# Side-chain changes in a minibinder against a C-type lectin domain-containing protein

The target is a C-type lectin domain-containing protein from Percomorphaceae, possibly a single domain of it.

Target sequence: MVKCHFDKVLILKKKTNNKNEKTKKQEICSHYAQQGWLYFNGSFYYISSITKSWQDSRDDCLQRGAVLAIISNTEEQEFIRLQQKVMWIGLTDRETEGVWKWVDETPMTASFWYSGEPNNFNGRNEDCVVINHNYDYENNWNDAACENLNFWLCEKDM

Starting minibinder sequence: QPANVWIPVKEEDYTPDEQTEVASLEAQARALSAELGRIMQLQKRTPLDDAAYAGYQAEYARIEPQLDPLQARFRELRQRAVDRLLQ

Folding the sequences together gives this model.
């Protein structure tokens, strides 16, 4: 039997084996758990064990049915920071210098730039964003050359 | 056995002694992170063929591993809190 802990209350309510909807949630969670995904707050997250360029990382996420992570709130930012890796996220200004866009065109409702970032032109069509856990504070986004090799973070909504 | 669900931990989920140690770990990590961030910004503004670039690379590489034991201890304390929450 494979289990996932969504929260204490949900897990305790699974004492009966007769609930098809809870069985489907367990099966989905087990599938992603077997592939090394984390579950947090309604989404699954995949952290790579190897490094790739930003574009190759984005393509890998798409092949998994996911996207490079889109960070929309402080809880998500804190969860990701605590994974303690330098990782590509789904933010870039490659299309228009100085205009940062999420990979799914979701508006930026929050941002967590390291102090002084981004503050000037960094190079055309080469600016991509990492979360750098070595900046052990909430504001740890840094722009980097998109050709650099970094671990990456995929996100898939449940 | 249940893996992979990230359990949020609040300050109140730590014991008072753990809260003190977490605060100390965070202060130490913040100081190292500020230095690494400073070095990274200097590196970004330094030409690759400038001798200072290699110096910043070396300084970053010397400091970065000092975060490892702090992060490992924080993960241990966090796991204790998670274990209590799942009781």
């Amino acid at each position: 039997m494979v289990k996932c802990h969504f929260d204490k209350v949900l897990i305790l309510k699974k004492k009966t084996n007769n609930k098809n909807e809870k069985t489907k949630k367990q099966e989905i969670c087990s599938h992603y758990a077997q592939q090394g995904w984390l579950y947090f707050n309604g989404s699954f997250y995949y952290i790579s064990s190897i490094t790739k360029s930003w574009q190759d990382s984005r393509d890998d996420c798409l092949q998994r049915g996911a996207v490079l992570a889109i960070i929309s709130n402080t809880e998500e930012q804190e969860f990701i920071r605590l994974q303690q890796k330098v990782m590509w996220i789904g933010l870039t200004d490659r299309e228009t210098e100085g205009v940062w866009k999420w990979v799914d065109e979701t508006p930026m409702t929050a941002s967590f730039w390291y102090s002084g970032e981004p503050n000037n032109f960094n190079g055309r069509n080469e600016d991509c964003v990492v979360i750098n856990h070595n900046y052990d504070y909430e504001n740890n986004w840094n722009d980097a050359a998109c050709e650099n090799l970094n671990f990456w973070l995929c996100e898939k909504d449940m | 056995q249940p893996a992979n669900v990230w359990i949020p931990v609040k300050e109140e989920d730590y014991t008072p002694d753990e809260q003190t140690e977490v605060a100390s770990l965070e202060a130490q990590a913040r100081a190292l992170s500020a230095e690494l961030g400073r070095i990274m910004q200097l590196q970004k503004r330094t030409p690759l063929d400038d001798a200072a670039y290699a110096g910043y690379q070396a300084e970053y590489a010397r400091i970065e591993p000092q975060l490892d034991p702090l992060q490992a201890r924080f993960r241990e304390l966090r796991q204790r809190a998670v274990d209590r929450l799942l009781q």

All structures and binding effects described here are computed, not measured.

## Trial 1: p.Asn4Leu and p.Gln87Asp

Asn4, in the binder's N-terminal loop, rests against target Ala33 and Trp37 and hydrogen-bonds to their backbones, while its own backbone pairs with target Tyr39. Gln87, at the binder's C-terminus, has no lasting contact. Together the changes are expected to hurt, and the variant cannot be placed reliably. Leucine's lack of a polar side chain may be responsible, although the two effects are not separated.

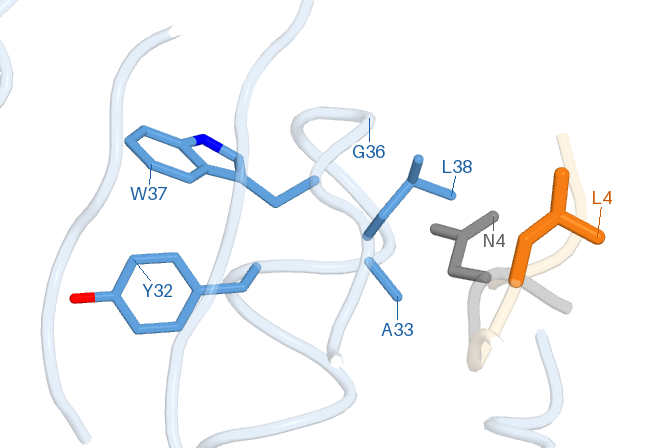
The p.Asn4Leu change, with the old side chain gray, the new one orange, and target residues, including Ala33 and Trp37, blue. Only one of the repeated predictions is pictured each time, with dashes for its possible hydrogen bonds; only those that persist from model to model count as bonds in the text.

## Trial 2: p.Glu64Gln

On the binder's second helix, Glu64 touches and hydrogen-bonds to target Asn134. With glutamine, predicted binding is far weaker than for the starting design, which remains the current lead. The binding mode becomes uncertain. Since the side chains are similar in size, the charged carboxylate is probably what matters.

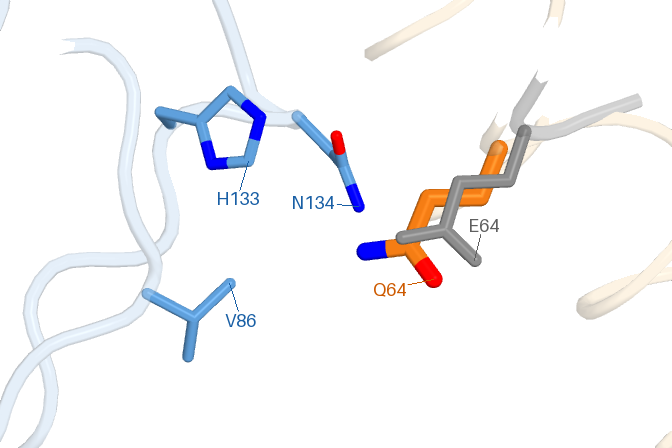
The p.Glu64Gln change, overlaid on the earlier pose near target His133 and Asn134.

## Trial 3: p.Asn4Ile

Binder Asn4, which bonds to the backbones of target Ala33 and Trp37, now changes alone. The variant ranks worse. Ile4 keeps only the backbone pairing with target Tyr39, and binder Ser33 loses its bond to target Asn134. As with leucine, a hydrocarbon seems a poor substitute for an amide that can bond to the target's main chain.

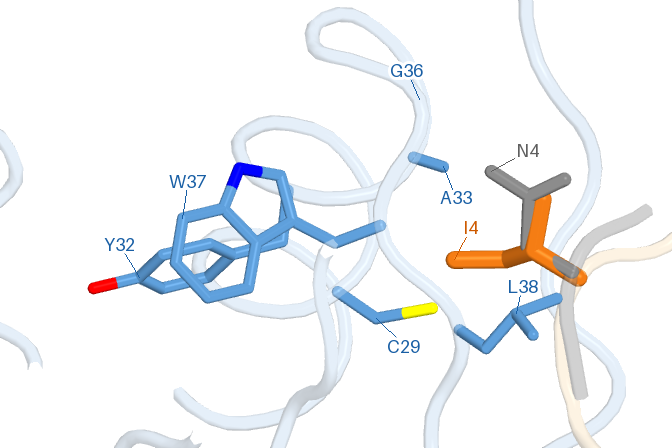
The p.Asn4Ile change beside target Ala33 and Trp37.

## Trial 4: p.Lys44Leu

Lys44, on the binder's first helix, forms salt bridges with target Glu117 and Asp143 and hydrogen bonds with Asn142 and the Asp143 backbone. The leucine variant is expected to be a much weaker binder. No dependable complex emerges, plausibly because a short, neutral side chain leaves this acidic patch without a partner.

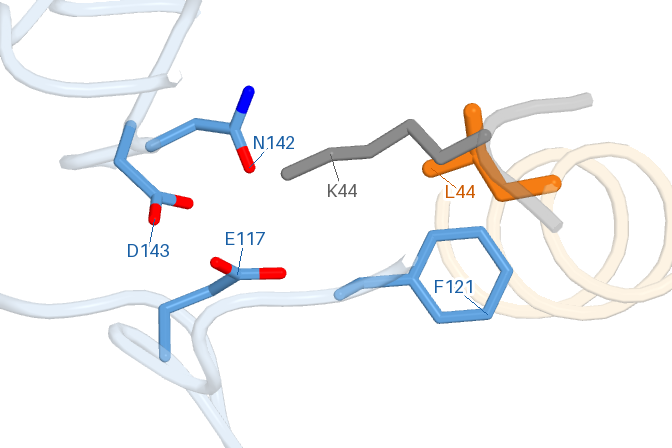
The p.Lys44Leu change with target Glu117, Asn142 and Asp143.

## Trial 5: p.Val5Ile

Val5 in the binder's loop lies against target Cys4. Isoleucine leaves predicted binding essentially unchanged and is not kept. It retains Cys4 and also reaches target Tyr39, suggesting room for an extra methyl group but little reward.

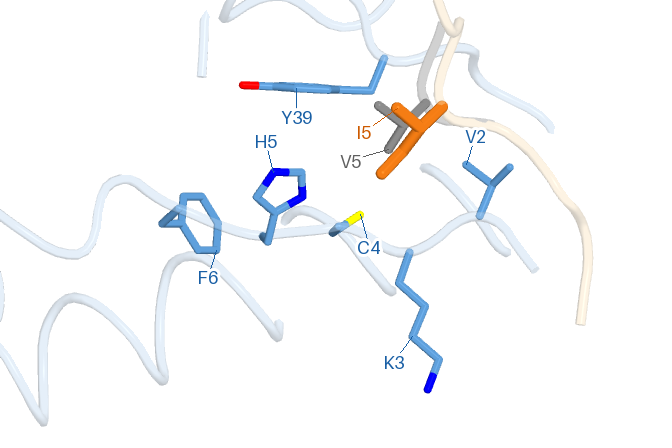
The p.Val5Ile change near target Cys4 and Tyr39.

## Trial 6: p.Val5Gly and p.Trp6Tyr

Binder Val5 touches target Cys4, while its neighbour Trp6 nestles against target Phe40, Phe79, Leu82 and Gln83 and pairs with the Tyr39 backbone. By the model, the double variant is far less likely to bind. Its placement is unresolved. Glycine may loosen the loop, and tyrosine may cover the largely hydrophobic patch less fully, but neither effect is isolated.

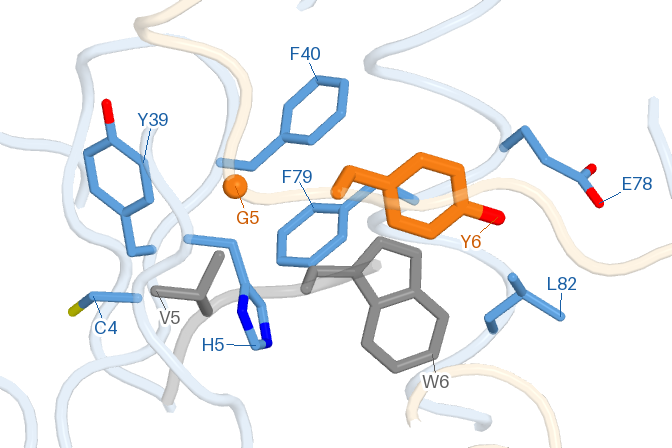
The p.Val5Gly and p.Trp6Tyr changes among target Cys4, Phe40, Phe79 and Leu82.

## Trial 7: p.Ala29Met and p.Leu85Phe

Ala29 on the binder's first helix touches target Asp136, whereas Leu85, near the end of the second, has no persistent partner. The pair ranks better, and both changes enter the current lead.

Phe85 lies against target Lys8 and bonds to it through its own backbone, while Met29 makes no stable contact. Binder Leu86 gains target His5. Binder Ser33 shifts its hydrogen bond from the target's Asn134 backbone to that of His133 and leaves Tyr135, and binder Glu64 loses its packing against target Asn134. The aromatic ring may help seat the helix end along the lysine's hydrocarbon stem, but neither change can take sole credit.

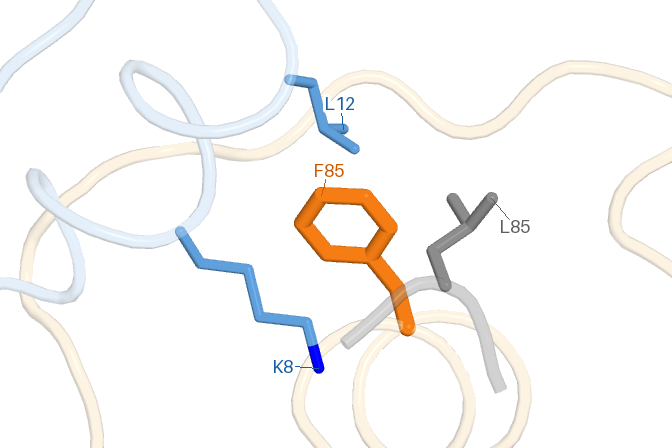
The p.Leu85Phe change beside target Lys8 and Leu12.

## Trial 8: p.Pro2Ala and p.Glu26Met

In the current lead, Pro2 only grazes target Val2, Lys3 and His5, and Glu26 on the first helix has no consistent contact. These changes are expected to hurt greatly. The model finds no convincing arrangement, which such sparse contacts do not explain. Loss of proline's rigidity or glutamate's charge could contribute.

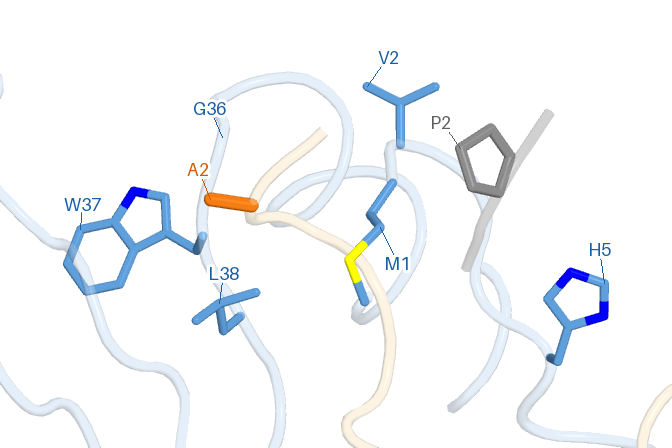
The p.Pro2Ala change, overlaid on the earlier pose near target Val2 and His5.

## Trial 9: p.Arg30Asn

Arg30 on the binder's first helix leans on target Tyr137. Asparagine makes predicted binding much weaker, with no trustworthy pose. A long arginine can lie across an aromatic ring, and asparagine probably lacks the reach, as well as the charge, to replace it.

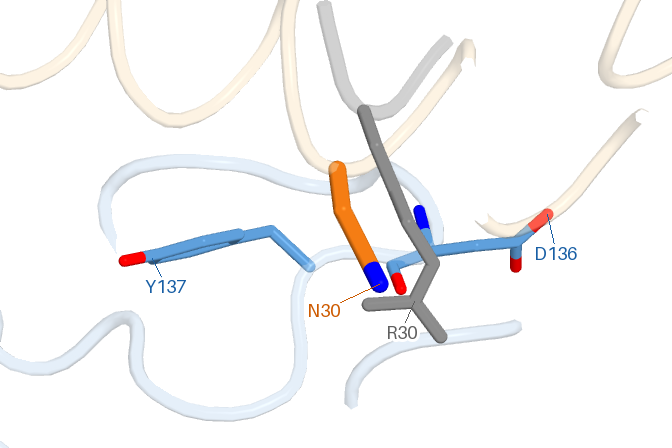
The p.Arg30Asn change near target Asp136 and Tyr137.

## Trial 10: p.Arg45Met

Further along that helix, binder Arg45 contacts target Phe121. The methionine variant ranks about level with the current lead and is not adopted. Met45 still touches Phe121, so a long side chain seems sufficient without the charge. The backbone of binder Gly37 gains a bond to target Tyr114, while binder Lys44 loses its salt bridge to target Asp143, and these shifts may cancel.

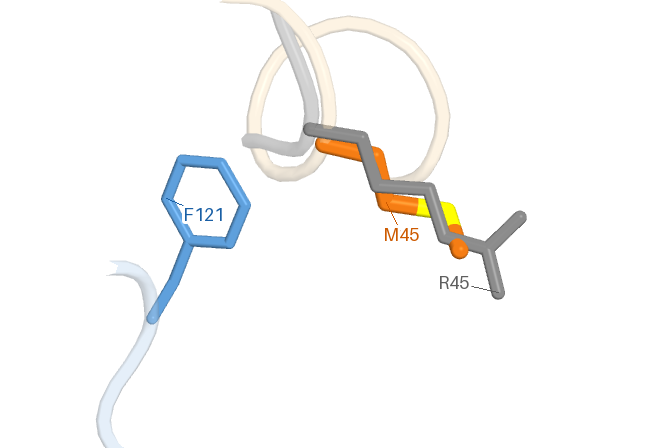
The p.Arg45Met change beside target Phe121.

## Trial 11: p.Leu25Ile

Leu25 on the binder's first helix has no regular contact with the target. The change is expected neither to help nor to hurt, and the current lead stands. Ile25 is equally disengaged, which probably accounts for the indifference.

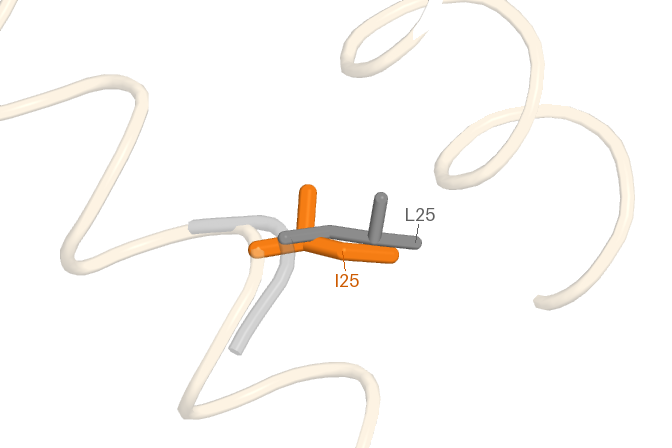
The p.Leu25Ile change, with no target residue close enough to draw.

## Trial 12: p.Ala3Ser

Ala3 in the binder's loop pairs backbones with target Lys3 and touches Cys4 and His5. The serine variant is expected to be a stronger binder and becomes the current lead.

Ser3 hydrogen-bonds to the target's Lys3 backbone and to His5, against which it still rests. Binder Asn4 gains target Cys4 but loses its bond to Ala33, and binder Val5 gains target His5. The likely advantage is a hydroxyl that finds polar partners while adding little bulk.

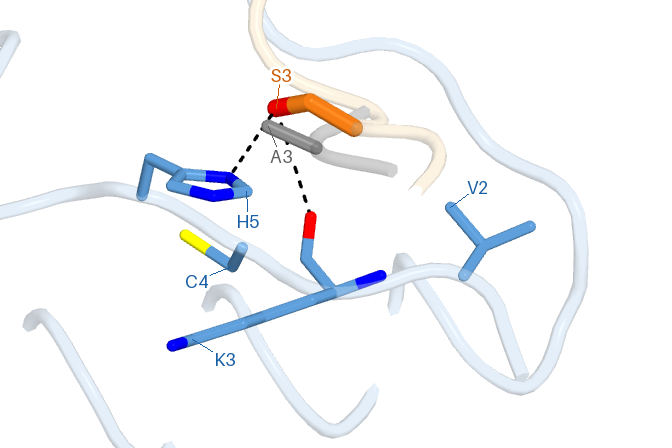
The p.Ala3Ser change with target Lys3, Cys4 and His5.

## Trial 13: p.Ser3Gln and p.Asn4Trp

Binder Ser3 bonds to target Lys3 and His5, and binder Asn4 now bonds to the backbones of target Lys3, Trp37 and Tyr39 while touching Cys4 and Ala33. With both enlarged, the design ranks far worse. Its position on the target is uncertain. Crowding and lost hydrogen bonds are plausible causes, at either position or both.

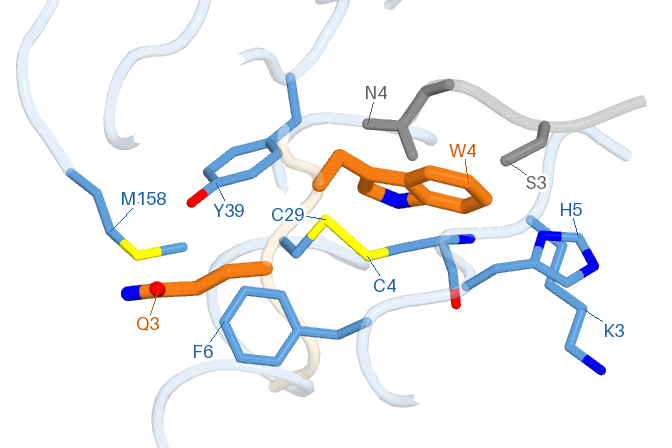
The p.Ser3Gln and p.Asn4Trp changes, overlaid on the earlier pose near target Lys3, Cys4, His5 and Tyr39.

## Trial 14: p.Trp6Lys and p.Arg75Ser

Binder Trp6 covers the target patch around Phe40 and Phe79, and Arg75 on the binder's second helix touches and hydrogen-bonds to target Gln84. Binding becomes far less likely, by the model, and no clear pose results. A charge should suit that hydrophobic patch poorly, although serine's short reach toward Gln84 may also matter.

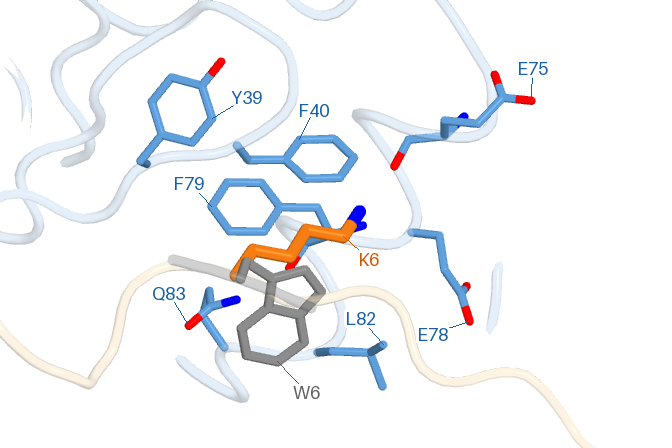
The p.Trp6Lys change, overlaid on the earlier pose near target Phe40, Phe79 and Leu82.

## Trial 15: p.Phe74Leu

Phe74 on the binder's second helix sits against target Leu82. Predicted binding is weaker with leucine, so the change is dropped. Leu74 holds no lasting contact, probably because it is too short. Binder Ile7, Pro8 and Leu86 gain interactions with target Val9, Phe40 and Lys8, respectively, but binder Ser3, Tyr60 and Phe85 lose hydrogen bonds to target Lys3, Asn134 and Lys8.

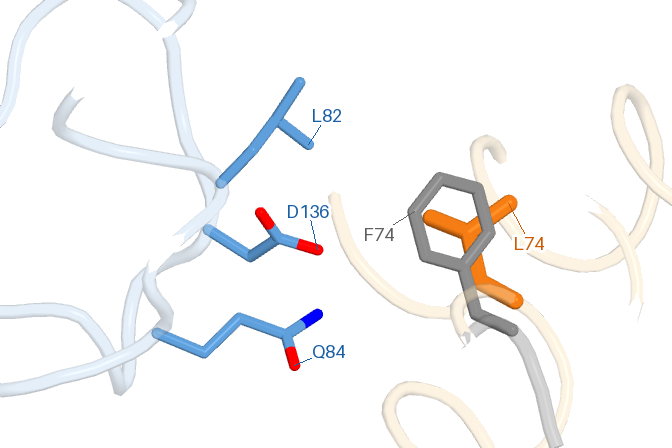
The p.Phe74Leu change near target Leu82, Gln84 and Asp136.

## The design with p.Ala3Ser, p.Ala29Met and p.Leu85Phe

The best design overall comes from trial 12. It ranks far better than the start, and its interface is confidently predicted.

Final sequence: QPSNVWIPVKEEDYTPDEQTEVASLEAQMRALSAELGRIMQLQKRTPLDDAAYAGYQAEYARIEPQLDPLQARFRELRQRAVDRFLQ

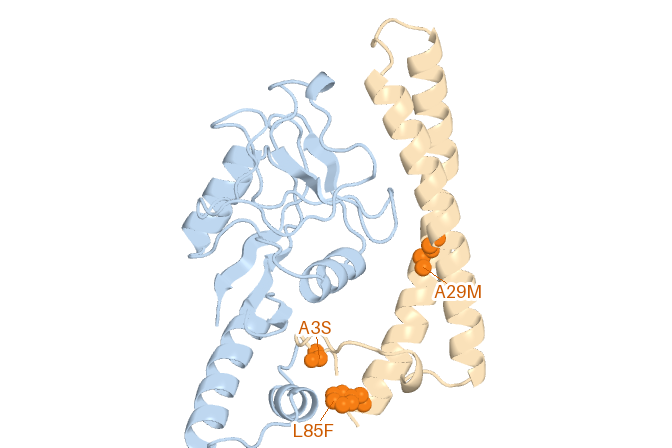
The whole final complex, with the target pale blue, the binder pale orange, and side chains that differ from the start as orange spheres.

## What the target asks of a binder

The predictions favor a binder whose N-terminal loop pairs with the backbones of target Lys3 and Tyr39. That loop does best with a small hydroxyl at position 3, an amide at 4, valine or isoleucine at 5, and tryptophan at 6 over the hydrophobic patch.

On the binder's helices, they favor a long positive side chain at 44 for the acidic patch, arginine at 30 for target Tyr137 and Glu138, a carboxylate at 64 for target Asn134, and an aromatic ring at 74 for target Leu82. Binder Met29 and Phe85 are supported only as a pair; in the final model the former touches target Tyr137 and the latter Lys8 and Leu12.

Binder positions 25 and 45 tolerate the replacements tried, without predicted gain. The predictions argue against making position 4 hydrophobic, neutralizing 44 or 64, and shortening 30 or 74. On the less certain evidence of paired changes, they also disfavor replacing Trp6, adding bulk at 3 and 4, and removing Pro2 and Glu26 together.